# Side-Chain Chemistry at the Surface of Molybdopterin Converting Factor Subunit 1

The target is molybdopterin converting factor subunit 1 from *Capnocytophaga haemolytica*, a small protein that carries sulfur for molybdenum cofactor synthesis. The binder is a 75-residue helical miniprotein.

Target sequence: MKIFGRLTDIFATTDYTLHTQANTVGELRQALEETFPALRGGTYFIVVANHKASDEQVISERDNIALLPPYSGG

Starting binder sequence: PSEAENRAEARRLLDEAVRLLRELIPVASGERAARYRDTIRLNRRILREALAEPGWLQAVIVAFERVLGGVRADQ

Predicted starting complex, target first:
Amino acid sequence: MKIFGRLTDIFATTDYTLHTQANTVGELRQALEETFPALRGGTYFIVVANHKASDEQVISERDNIALLPPYSGG
Amino acid sequence: PSEAENRAEARRLLDEAVRLLRELIPVASGERAARYRDTIRLNRRILREALAEPGWLQAVIVAFERVLGGVRADQ
């Protein structure tokens, strides 16, 4: 997974490999938040194949997955 | 889209968002103005990261489209 912006403070890297059996984005989100509780509460969104992904989207090890911070303005 | 097109689109989206944020900053509360300035700094960093690894430019374009939409809603 590619990690952008201030999310690298949580992951301590810009490229992170999560060892999980997650088959959907929702399962991936749950595994990430179990591993890094600081991610809970809407601090990131997930992009798969250059689109924001729904939790139901099926994923594999071959997918290009990025985590990006959301807009947090006013 | 080519890498050059992706670079141009990411730059265009960020430049527009920054322009609007700069219009919002002088009329925002101190806390909101600080968040807007942090948004500029954060997304400039994200663009630099994507320019170093251009295979991620399309993902960053998705993020910048969301930033621009959020800034427009704040106007």
């Amino acid at each position: 997974m590619k990690i952008f912006g201030r999310l690298t403070d949580i992951f301590a890297t810009t490229d992170y490999t999560l060892h999980t059996q997650a088959n959907t984005v929702g399962e991936l989100r749950q595994a990430l938040e179990e591993t890094f509780p600081a991610l809970r509460g809407g601090t990131y969104f997930i992009v798969v194949a250059n689109h924001k992904a729904s939790d139901e989207q099926v994923i594999s090890e071959r997918d290009n997955i990025a985590l990006l911070p959301p807009y947090s303005g006013g | 889209p080519s890498e050059a097109e992706n670079r141009a689109e990411a730059r265009r989206l960020l430049d527009e968002a920054v322009r609007l944020l700069r219009e919002l900053i002088p009329v925002a509360s101190g806390e909101r103005a600080a968040r807007y300035r942090d948004t500029i700094r954060l997304n400039r960093r994200i663009l630099r990261e994507a320019l170093a690894e251009p295979g991620w430019l399309q993902a960053v374009i998705v993020a910048f489209e969301r930033v621009l939409g959020g800034v427009r809603a704040d106007q």

The complexes were modelled and their interfaces judged by computer, so structures and outcomes alike are predictions, not measurements.

In the starting model, the binder's helices 2 and 3 lay against the target. On helix 2, Leu42 and Ile46 packed around the target's Phe4, Gly5 and Pro69, while Arg45 and Glu49 hydrogen-bonded to the backbone of Gly5. Nearby, Glu53 formed a salt bridge with the target's Lys2. On helix 3, Trp56 covered a patch from Lys2 to Ala66, Val60 met Phe4, and Val62, Ala63 and Arg66 lay near Val47, Phe45 and Lys52. At the far end, Val67, Val71 and Asp74 gathered around the target's Tyr71.

Each step below mutated the parent sequence, meaning the best design up to that point.

## Step 1: Glycine 70 to phenylalanine

This mutation on helix 3 was predicted to weaken binding, and the parent sequence was kept. Gly70 had only grazed the target's Tyr71. With Phe70, the model gave no trustworthy placement, so new contacts could not be read. One inference is that a large side chain was hard to fit where there had been none.

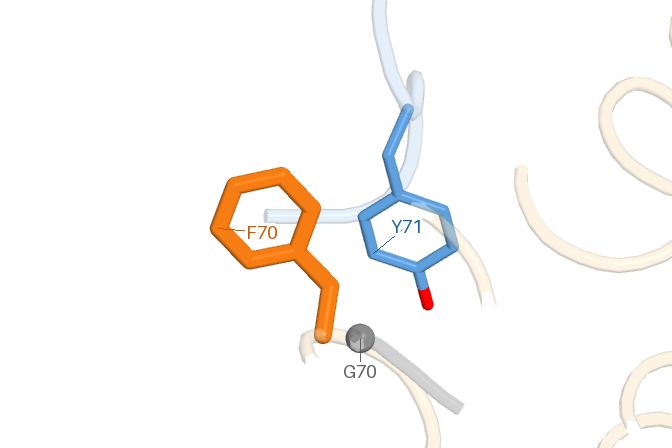
Glycine 70 to phenylalanine near the target's Tyr71, with the old side chain in gray, the new one in orange and the target in blue. The close-ups each come from a single predicted structure, whose polar contacts are dashed; the description keeps to bonds found in a majority of the models.

## Step 2: Arginine 45 to methionine and glutamate 49 to valine

Predicted binding was greatly reduced by this helix 2 pair, which was not carried forward. Arg45 had hydrogen-bonded to Thr8 and to the backbone of Gly5 on the target; Glu49 had packed on Phe4 and also bonded to the Gly5 backbone. The variant's pose was uncertain. Valine's side chain cannot hydrogen-bond as glutamate's did, which may have contributed, but the two mutations cannot be separated.

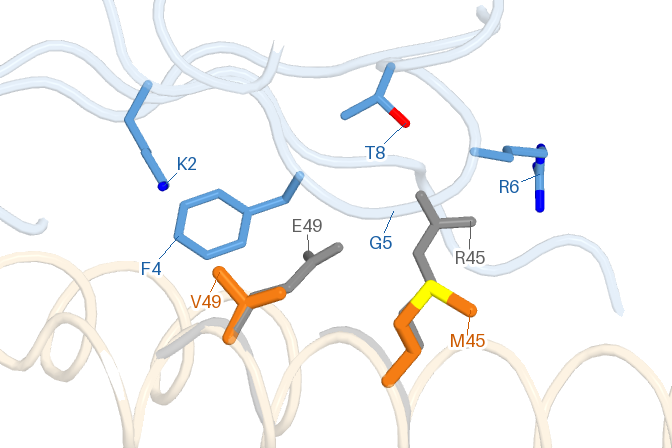
Arginine 45 to methionine and glutamate 49 to valine, laid onto the earlier design's pose beside the target's Lys2, Phe4, Gly5, Arg6 and Thr8.

## Step 3: Glutamate 49 to leucine and valine 60 to tyrosine

Together, these mutations were predicted to weaken binding greatly, so the parent sequence stood. Glu49 on helix 2 and Val60 on helix 3 had both packed on the target's Phe4, with Glu49 also bonded to the Gly5 backbone. No dependable pose emerged. Leucine could not replace that hydrogen bond, a plausible part of the loss, though tyrosine's added bulk may have mattered too.

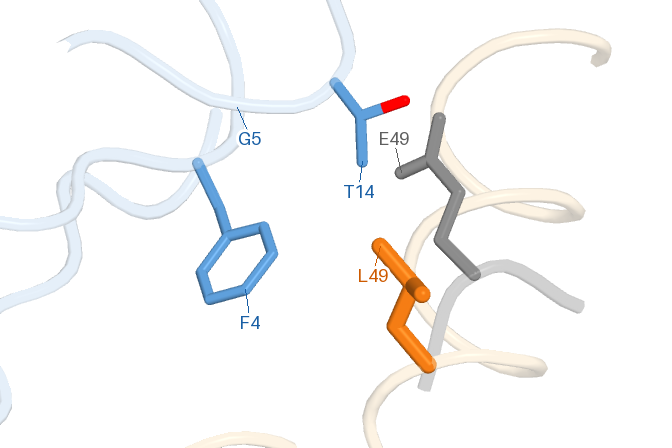
Glutamate 49 to leucine beside the target's Phe4, Gly5 and Thr14.

## Step 4: Arginine 45 to leucine and aspartate 74 to glutamine

The result was a large predicted loss of binding, and neither mutation was retained. Arg45 had held Gly5 and Thr8 of the target, while Asp74, near the end of helix 3, had hydrogen-bonded to Tyr71 and to the backbone of Gly74. The variant could not be placed reliably. Glutamine is polar but lacks aspartate's negative charge; whether that mattered is unclear, since both positions changed at once.

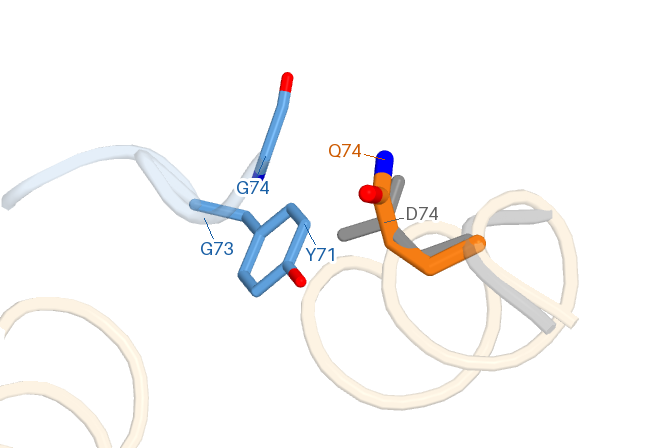
Aspartate 74 to glutamine, laid onto the earlier design's pose near the target's Tyr71, Gly73 and Gly74.

## Step 5: Arginine 66 to aspartate

This single mutation on helix 3 was predicted to strengthen binding greatly, and it became part of the parent sequence. Arg66 had packed on the target's Phe45 and Lys52, with its positive charge close to that of the lysine. Asp66 still packed on Phe45, but formed a salt bridge with Lys52 and a hydrogen bond to the backbone of Tyr71. Replacing repulsion with attraction is the likely reason. The gain came despite lost hydrogen bonds from Gln58 and Ala59 to the target's Asn50, and lost packing of Ala63 on Phe45.

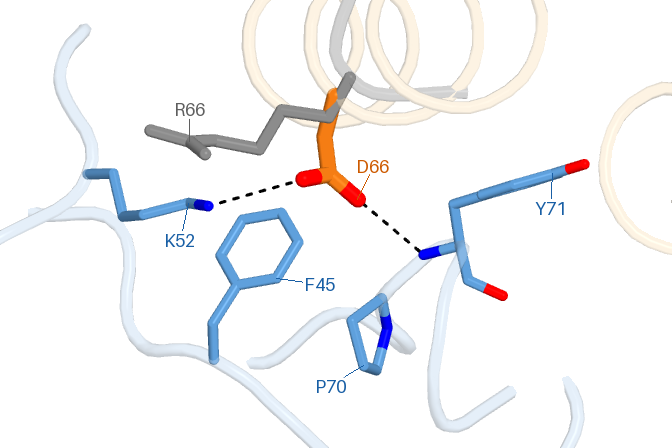
Arginine 66 to aspartate among the target's Phe45, Lys52, Pro70 and Tyr71.

## Step 6: Valine 62 to leucine and alanine 63 to isoleucine

Predicted binding was much reduced, and the parent sequence, now with Asp66, was unchanged. Val62 had packed on the target's Val47, Asn50 and Lys52, and Ala63 on Leu68. The new side chains had no reliable pose. Both were larger than those they replaced, so crowding is a reasonable inference, but the pair does not show which position was responsible.

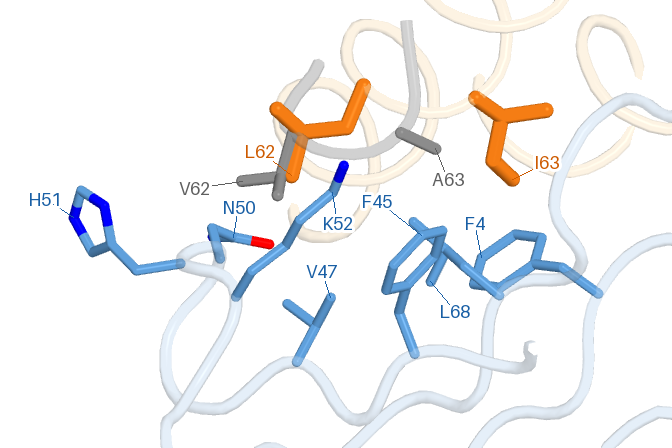
Valine 62 to leucine and alanine 63 to isoleucine near the target's Phe4, Phe45, Val47, Asn50, His51, Lys52 and Leu68.

## Step 7: Alanine 63 to isoleucine and glycine 70 to arginine

Here too, binding was predicted to weaken greatly, and the pair was dropped. Ala63 had packed on the target's Leu68, while Gly70 had made only slight contact with Tyr71. The model settled on no convincing arrangement for either replacement. Each added considerable bulk to a small site on helix 3, which may have upset the fit; their separate effects remain unknown.

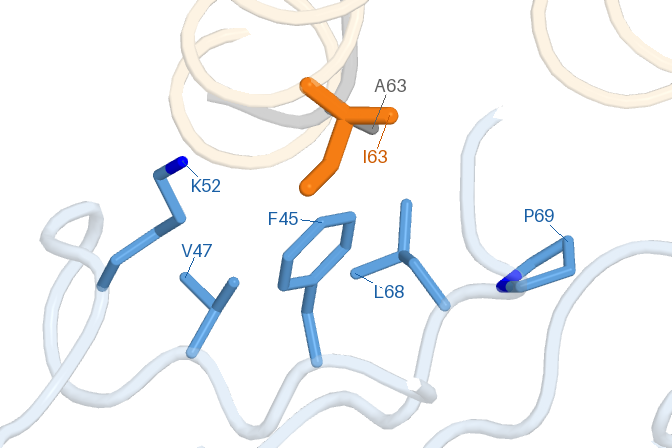
Alanine 63 to isoleucine near the target's Phe45, Val47, Lys52, Leu68 and Pro69.

## Step 8: Valine 60 to phenylalanine

A large drop in predicted binding followed this mutation, leaving the parent sequence as it was. Val60, on helix 3, had packed on the target's Phe4. Although phenylalanine is also nonpolar, its position against the target could not be predicted with confidence. Its greater size is the simplest possible explanation.

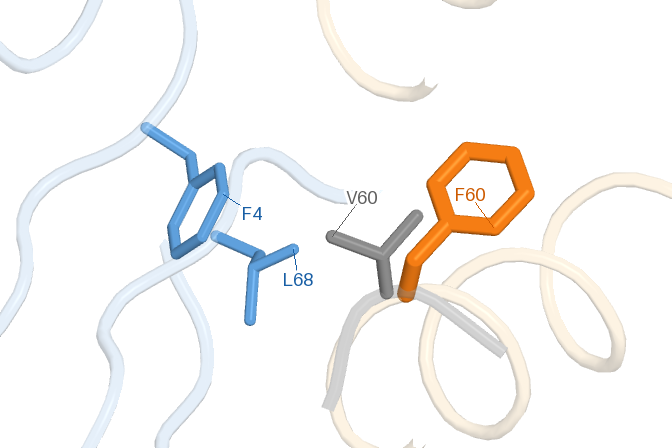
Valine 60 to phenylalanine beside the target's Phe4 and Leu68.

## Step 9: Tryptophan 56 to methionine

Predicted binding was reduced, plainly though not drastically, and tryptophan was kept. At the start of helix 3, Trp56 had packed on the target's Lys2, Phe4, Asn64, Ile65 and Ala66. Met56 reached only Lys2 and Phe4. Methionine is nonpolar but smaller than tryptophan, which probably explains the reduced coverage.

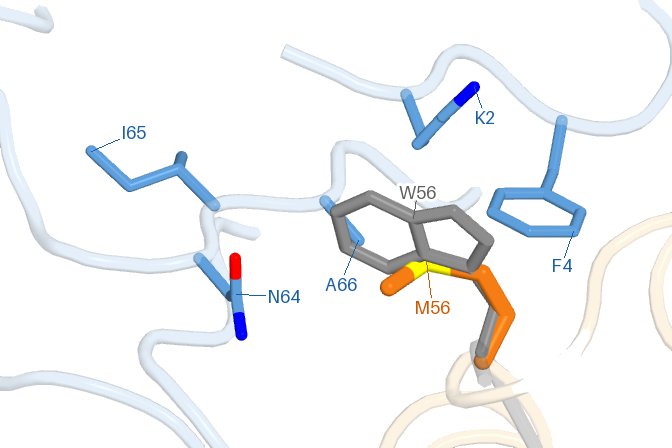
Tryptophan 56 to methionine against the target's Lys2, Phe4, Asn64, Ile65 and Ala66.

## Step 10: Threonine 39 to glutamate and leucine 42 to glutamate

This helix 2 pair was predicted to strengthen binding greatly, and both mutations entered the parent sequence. Thr39 had packed on the target's Tyr71; Glu39 did so too and added a hydrogen bond to Ser72. Leu42 had packed on Gly5, Arg6 and Pro69; Glu42 kept those contacts while gaining a salt bridge with Arg6 and a hydrogen bond to its backbone. Favorable charge pairing with Arg6 probably helped, but the shares of the two mutations were not separated.

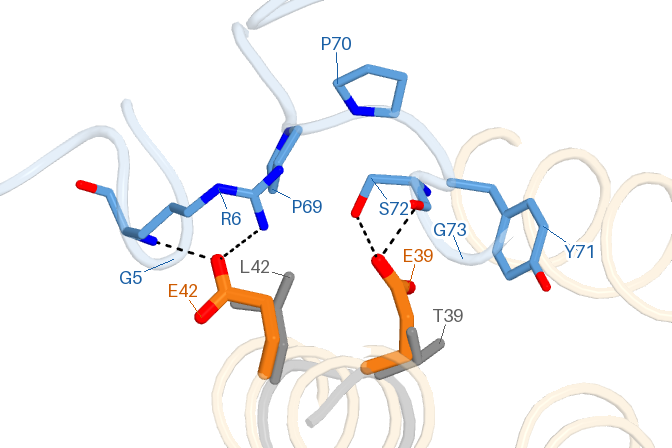
Threonine 39 to glutamate and leucine 42 to glutamate near the target's Gly5, Arg6, Pro69, Pro70, Tyr71, Ser72 and Gly73.

## Step 11: Glycine 70 to methionine and valine 71 to isoleucine

Binding was predicted to weaken greatly, so the parent sequence, now carrying Glu39, Glu42 and Asp66, was retained. Met70 gained packing on the target's Tyr71, and Ile71 preserved the contact Val71 had made there. Arg35 and Gln58 also gained contacts, but Asp66 lost its hydrogen bond to the Tyr71 backbone and Ile46 its packing on Gly5. The added bulk may have disturbed the surrounding fit, though the pair leaves the cause open.

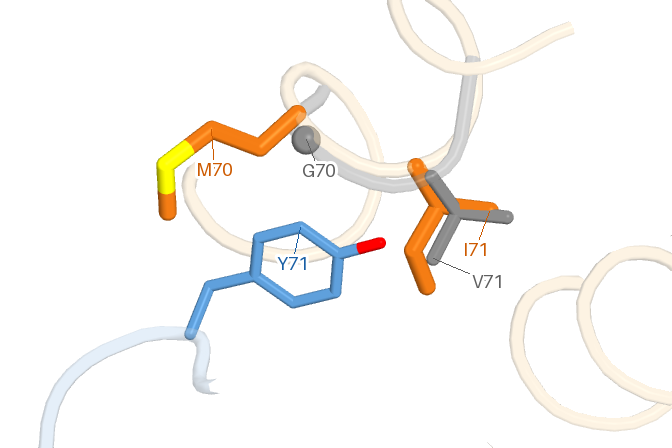
Glycine 70 to methionine and valine 71 to isoleucine beside the target's Tyr71.

## Step 12: Glycine 70 to isoleucine

On its own, this mutation brought a large predicted loss of binding and was not kept. Ile70 packed on the target's Tyr71, which Gly70 had scarcely met. Meanwhile, Asp66 lost its packing on Lys52 and its hydrogen bond to the Tyr71 backbone, and Ile46 lost contact with Gly5. The extra side chain may have cost more in fit than its new contact returned.

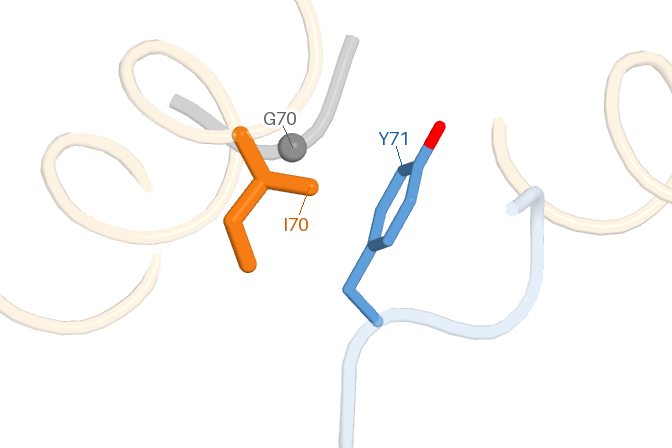
Glycine 70 to isoleucine beside the target's Tyr71.

## Step 13: Glutamate 49 to arginine

Predicted binding fell sharply with this charge reversal on helix 2, and glutamate remained. Glu49 had packed on the target's Phe4 and hydrogen-bonded to the Gly5 backbone. Arg49 still touched Phe4 and found new hydrogen bonds to the backbones of Ile3 and Thr14, but sat close to the like-charged Lys2. That repulsion is a likely contributor. Arg45 also lost its contacts with Gly5, and Glu42 its packing on Pro69.

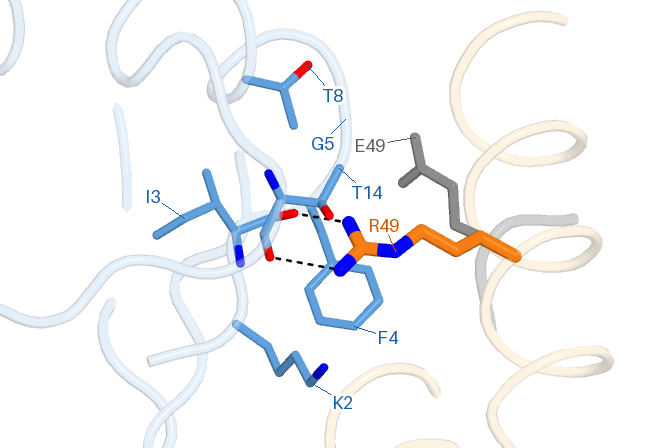
Glutamate 49 to arginine near the target's Lys2, Ile3, Phe4, Gly5, Thr8 and Thr14.

## Step 14: Alanine 63 to serine

Predicted binding was essentially unchanged, and the parent sequence kept its alanine. Both Ala63 and Ser63 packed on the target's Leu68. Serine is only slightly larger than alanine, which may be why this helix 3 site accommodated it.

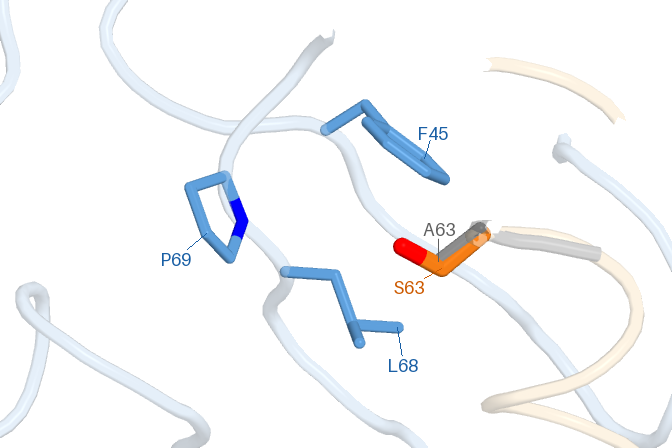
Alanine 63 to serine near the target's Phe45, Leu68 and Pro69.

## Step 15: Leucine 21 to lysine

This helix 1 mutation was predicted to weaken binding greatly, and it was rejected. Neither Leu21 nor Lys21 did more than brush the target's Tyr71, so direct contact does not explain the result. Changes appeared elsewhere: Tyr36 lost packing on Gly73, Glu39 its hydrogen bond to Ser72, and Ile46 its contact with Gly5, while Asn43 and Ile46 gained packing on Tyr71. Swapping a nonpolar side chain for a charged one may have had indirect effects.

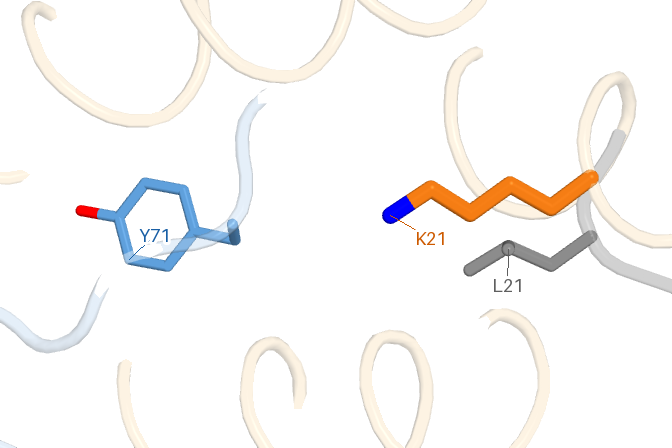
Leucine 21 to lysine near the target's Tyr71.

## Step 16: Tyrosine 36 to glutamate and glutamate 42 to lysine

Predicted binding was greatly reduced, and the parent sequence held. Tyr36 had packed on the target's Gly73, while Glu42 had paired with Arg6. The variant had no dependable pose. Lysine carries the same charge as Arg6, so repulsion could have contributed, but the change at position 36 prevents a firm assignment.

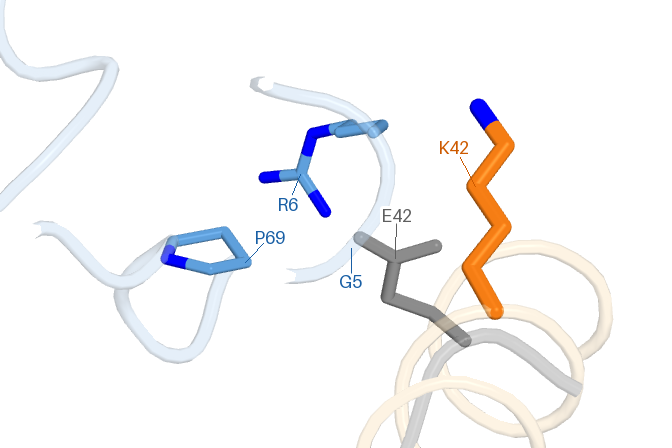
Glutamate 42 to lysine, laid onto the earlier design's pose near the target's Gly5, Arg6 and Pro69.

## Step 17: Tyrosine 36 to serine and glutamate 42 to asparagine

The pair was predicted to weaken binding greatly and was set aside. It removed the same two helix 2 side chains, Tyr36 beside the target's Gly73 and Glu42 beside Arg6, and again left the pose unresolved. Asparagine is polar but uncharged, so it could not restore the salt bridge with Arg6. Loss of the tyrosine may also have played a part.

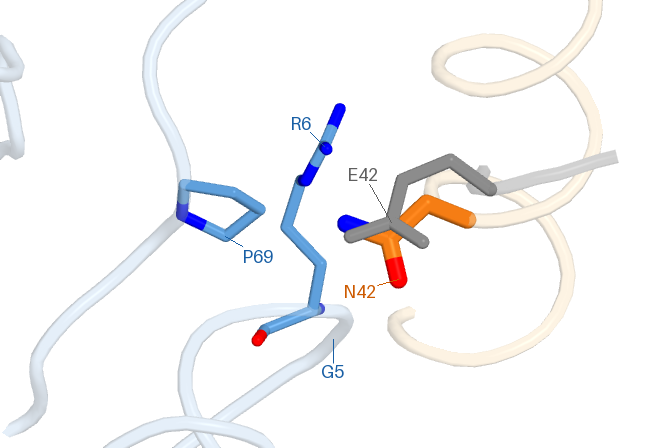
Glutamate 42 to asparagine near the target's Gly5, Arg6 and Pro69.

## Step 18: Valine 62 to serine and aspartate 66 to leucine

Binding was predicted to be much weaker, and neither helix 3 mutation was adopted. Val62 had packed on the target's Val47, Asn50 and His51; Ser62 instead hydrogen-bonded to the Asn50 backbone. Leu66 still packed on Phe45 and Lys52, but lost Asp66's salt bridge with Lys52 and hydrogen bond to the Tyr71 backbone. The missing charge pair is a likely contributor, although the lost valine packing cannot be excluded.

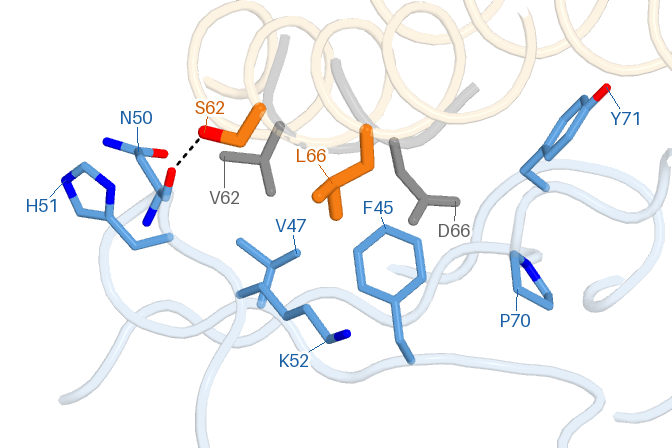
Valine 62 to serine and aspartate 66 to leucine among the target's Phe45, Val47, Asn50, His51, Lys52, Pro70 and Tyr71.

## Step 19: Arginine 45 to threonine

Predicted binding was unchanged, and the parent sequence retained Arg45. That arginine had hydrogen-bonded to the target's Thr8 and the Gly5 backbone, whereas Thr45 made no lasting contact. The lost bonds alone would suggest a penalty, so the contacts do not explain the result. Arg45 may simply have contributed little overall.

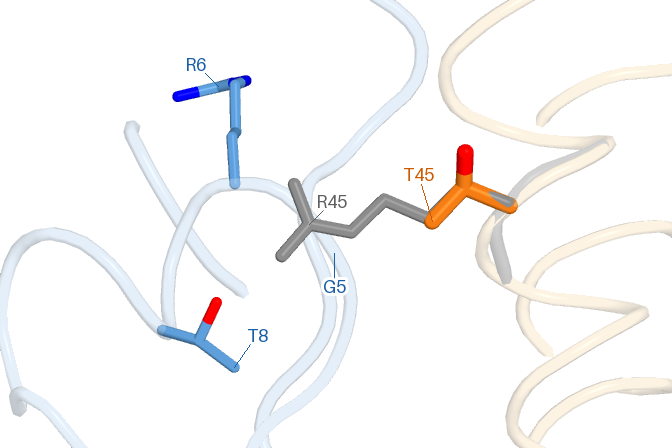
Arginine 45 to threonine near the target's Gly5, Arg6 and Thr8.

## The final design

The best design was the parent sequence established at step 10. It differed from the start by threonine 39 to glutamate, leucine 42 to glutamate and arginine 66 to aspartate, and its predicted binding was far stronger.

Final binder sequence: PSEAENRAEARRLLDEAVRLLRELIPVASGERAARYRDEIRENRRILREALAEPGWLQAVIVAFEDVLGGVRADQ

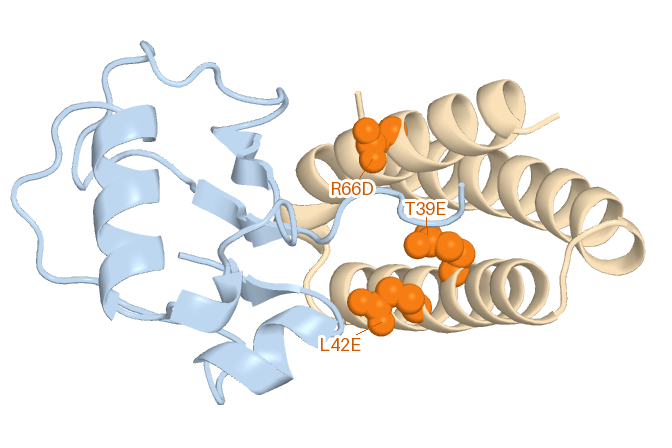
The complete final complex, with the target in pale blue, the binder in pale orange and the mutated side chains as orange spheres.

## What this target wants from a binder

The predictions favor negative charge opposite the target's basic residues. The clearest case is position 66, where aspartate alone brought a large gain beside Lys52. Glutamates at 39 and 42 are favored as a pair, with Glu42 facing Arg6. Glutamate is also favored at 49, near Phe4, Gly5 and Lys2: valine, leucine and arginine all did worse there, although only arginine was tested alone.

The nonpolar surface favors shape as well as greasiness. Position 56 calls for a broad tryptophan across Lys2, Phe4 and residues 64 to 66 of the target. Position 60 favors compact valine against Phe4, and position 63 a small side chain, alanine or serine, near Leu68. Valine at 62 is a sensible default, but its replacements were tested only in pairs.

Glycine is favored at 70, beside Tyr71: every larger replacement coincided with a loss, including two tested alone, even when packing increased. Leucine is preferred over lysine at 21, for reasons the contacts leave unclear. Position 45 appears more tolerant, since threonine matched arginine. Tyr36 and Asp74 are best kept, with caution, because neither was tested alone.

Overall, the predictions advise against positive charge near Lys2, Lys52 or Arg6, against bulk at tight helix 3 sites, and against judging a mutation by its number of new contacts.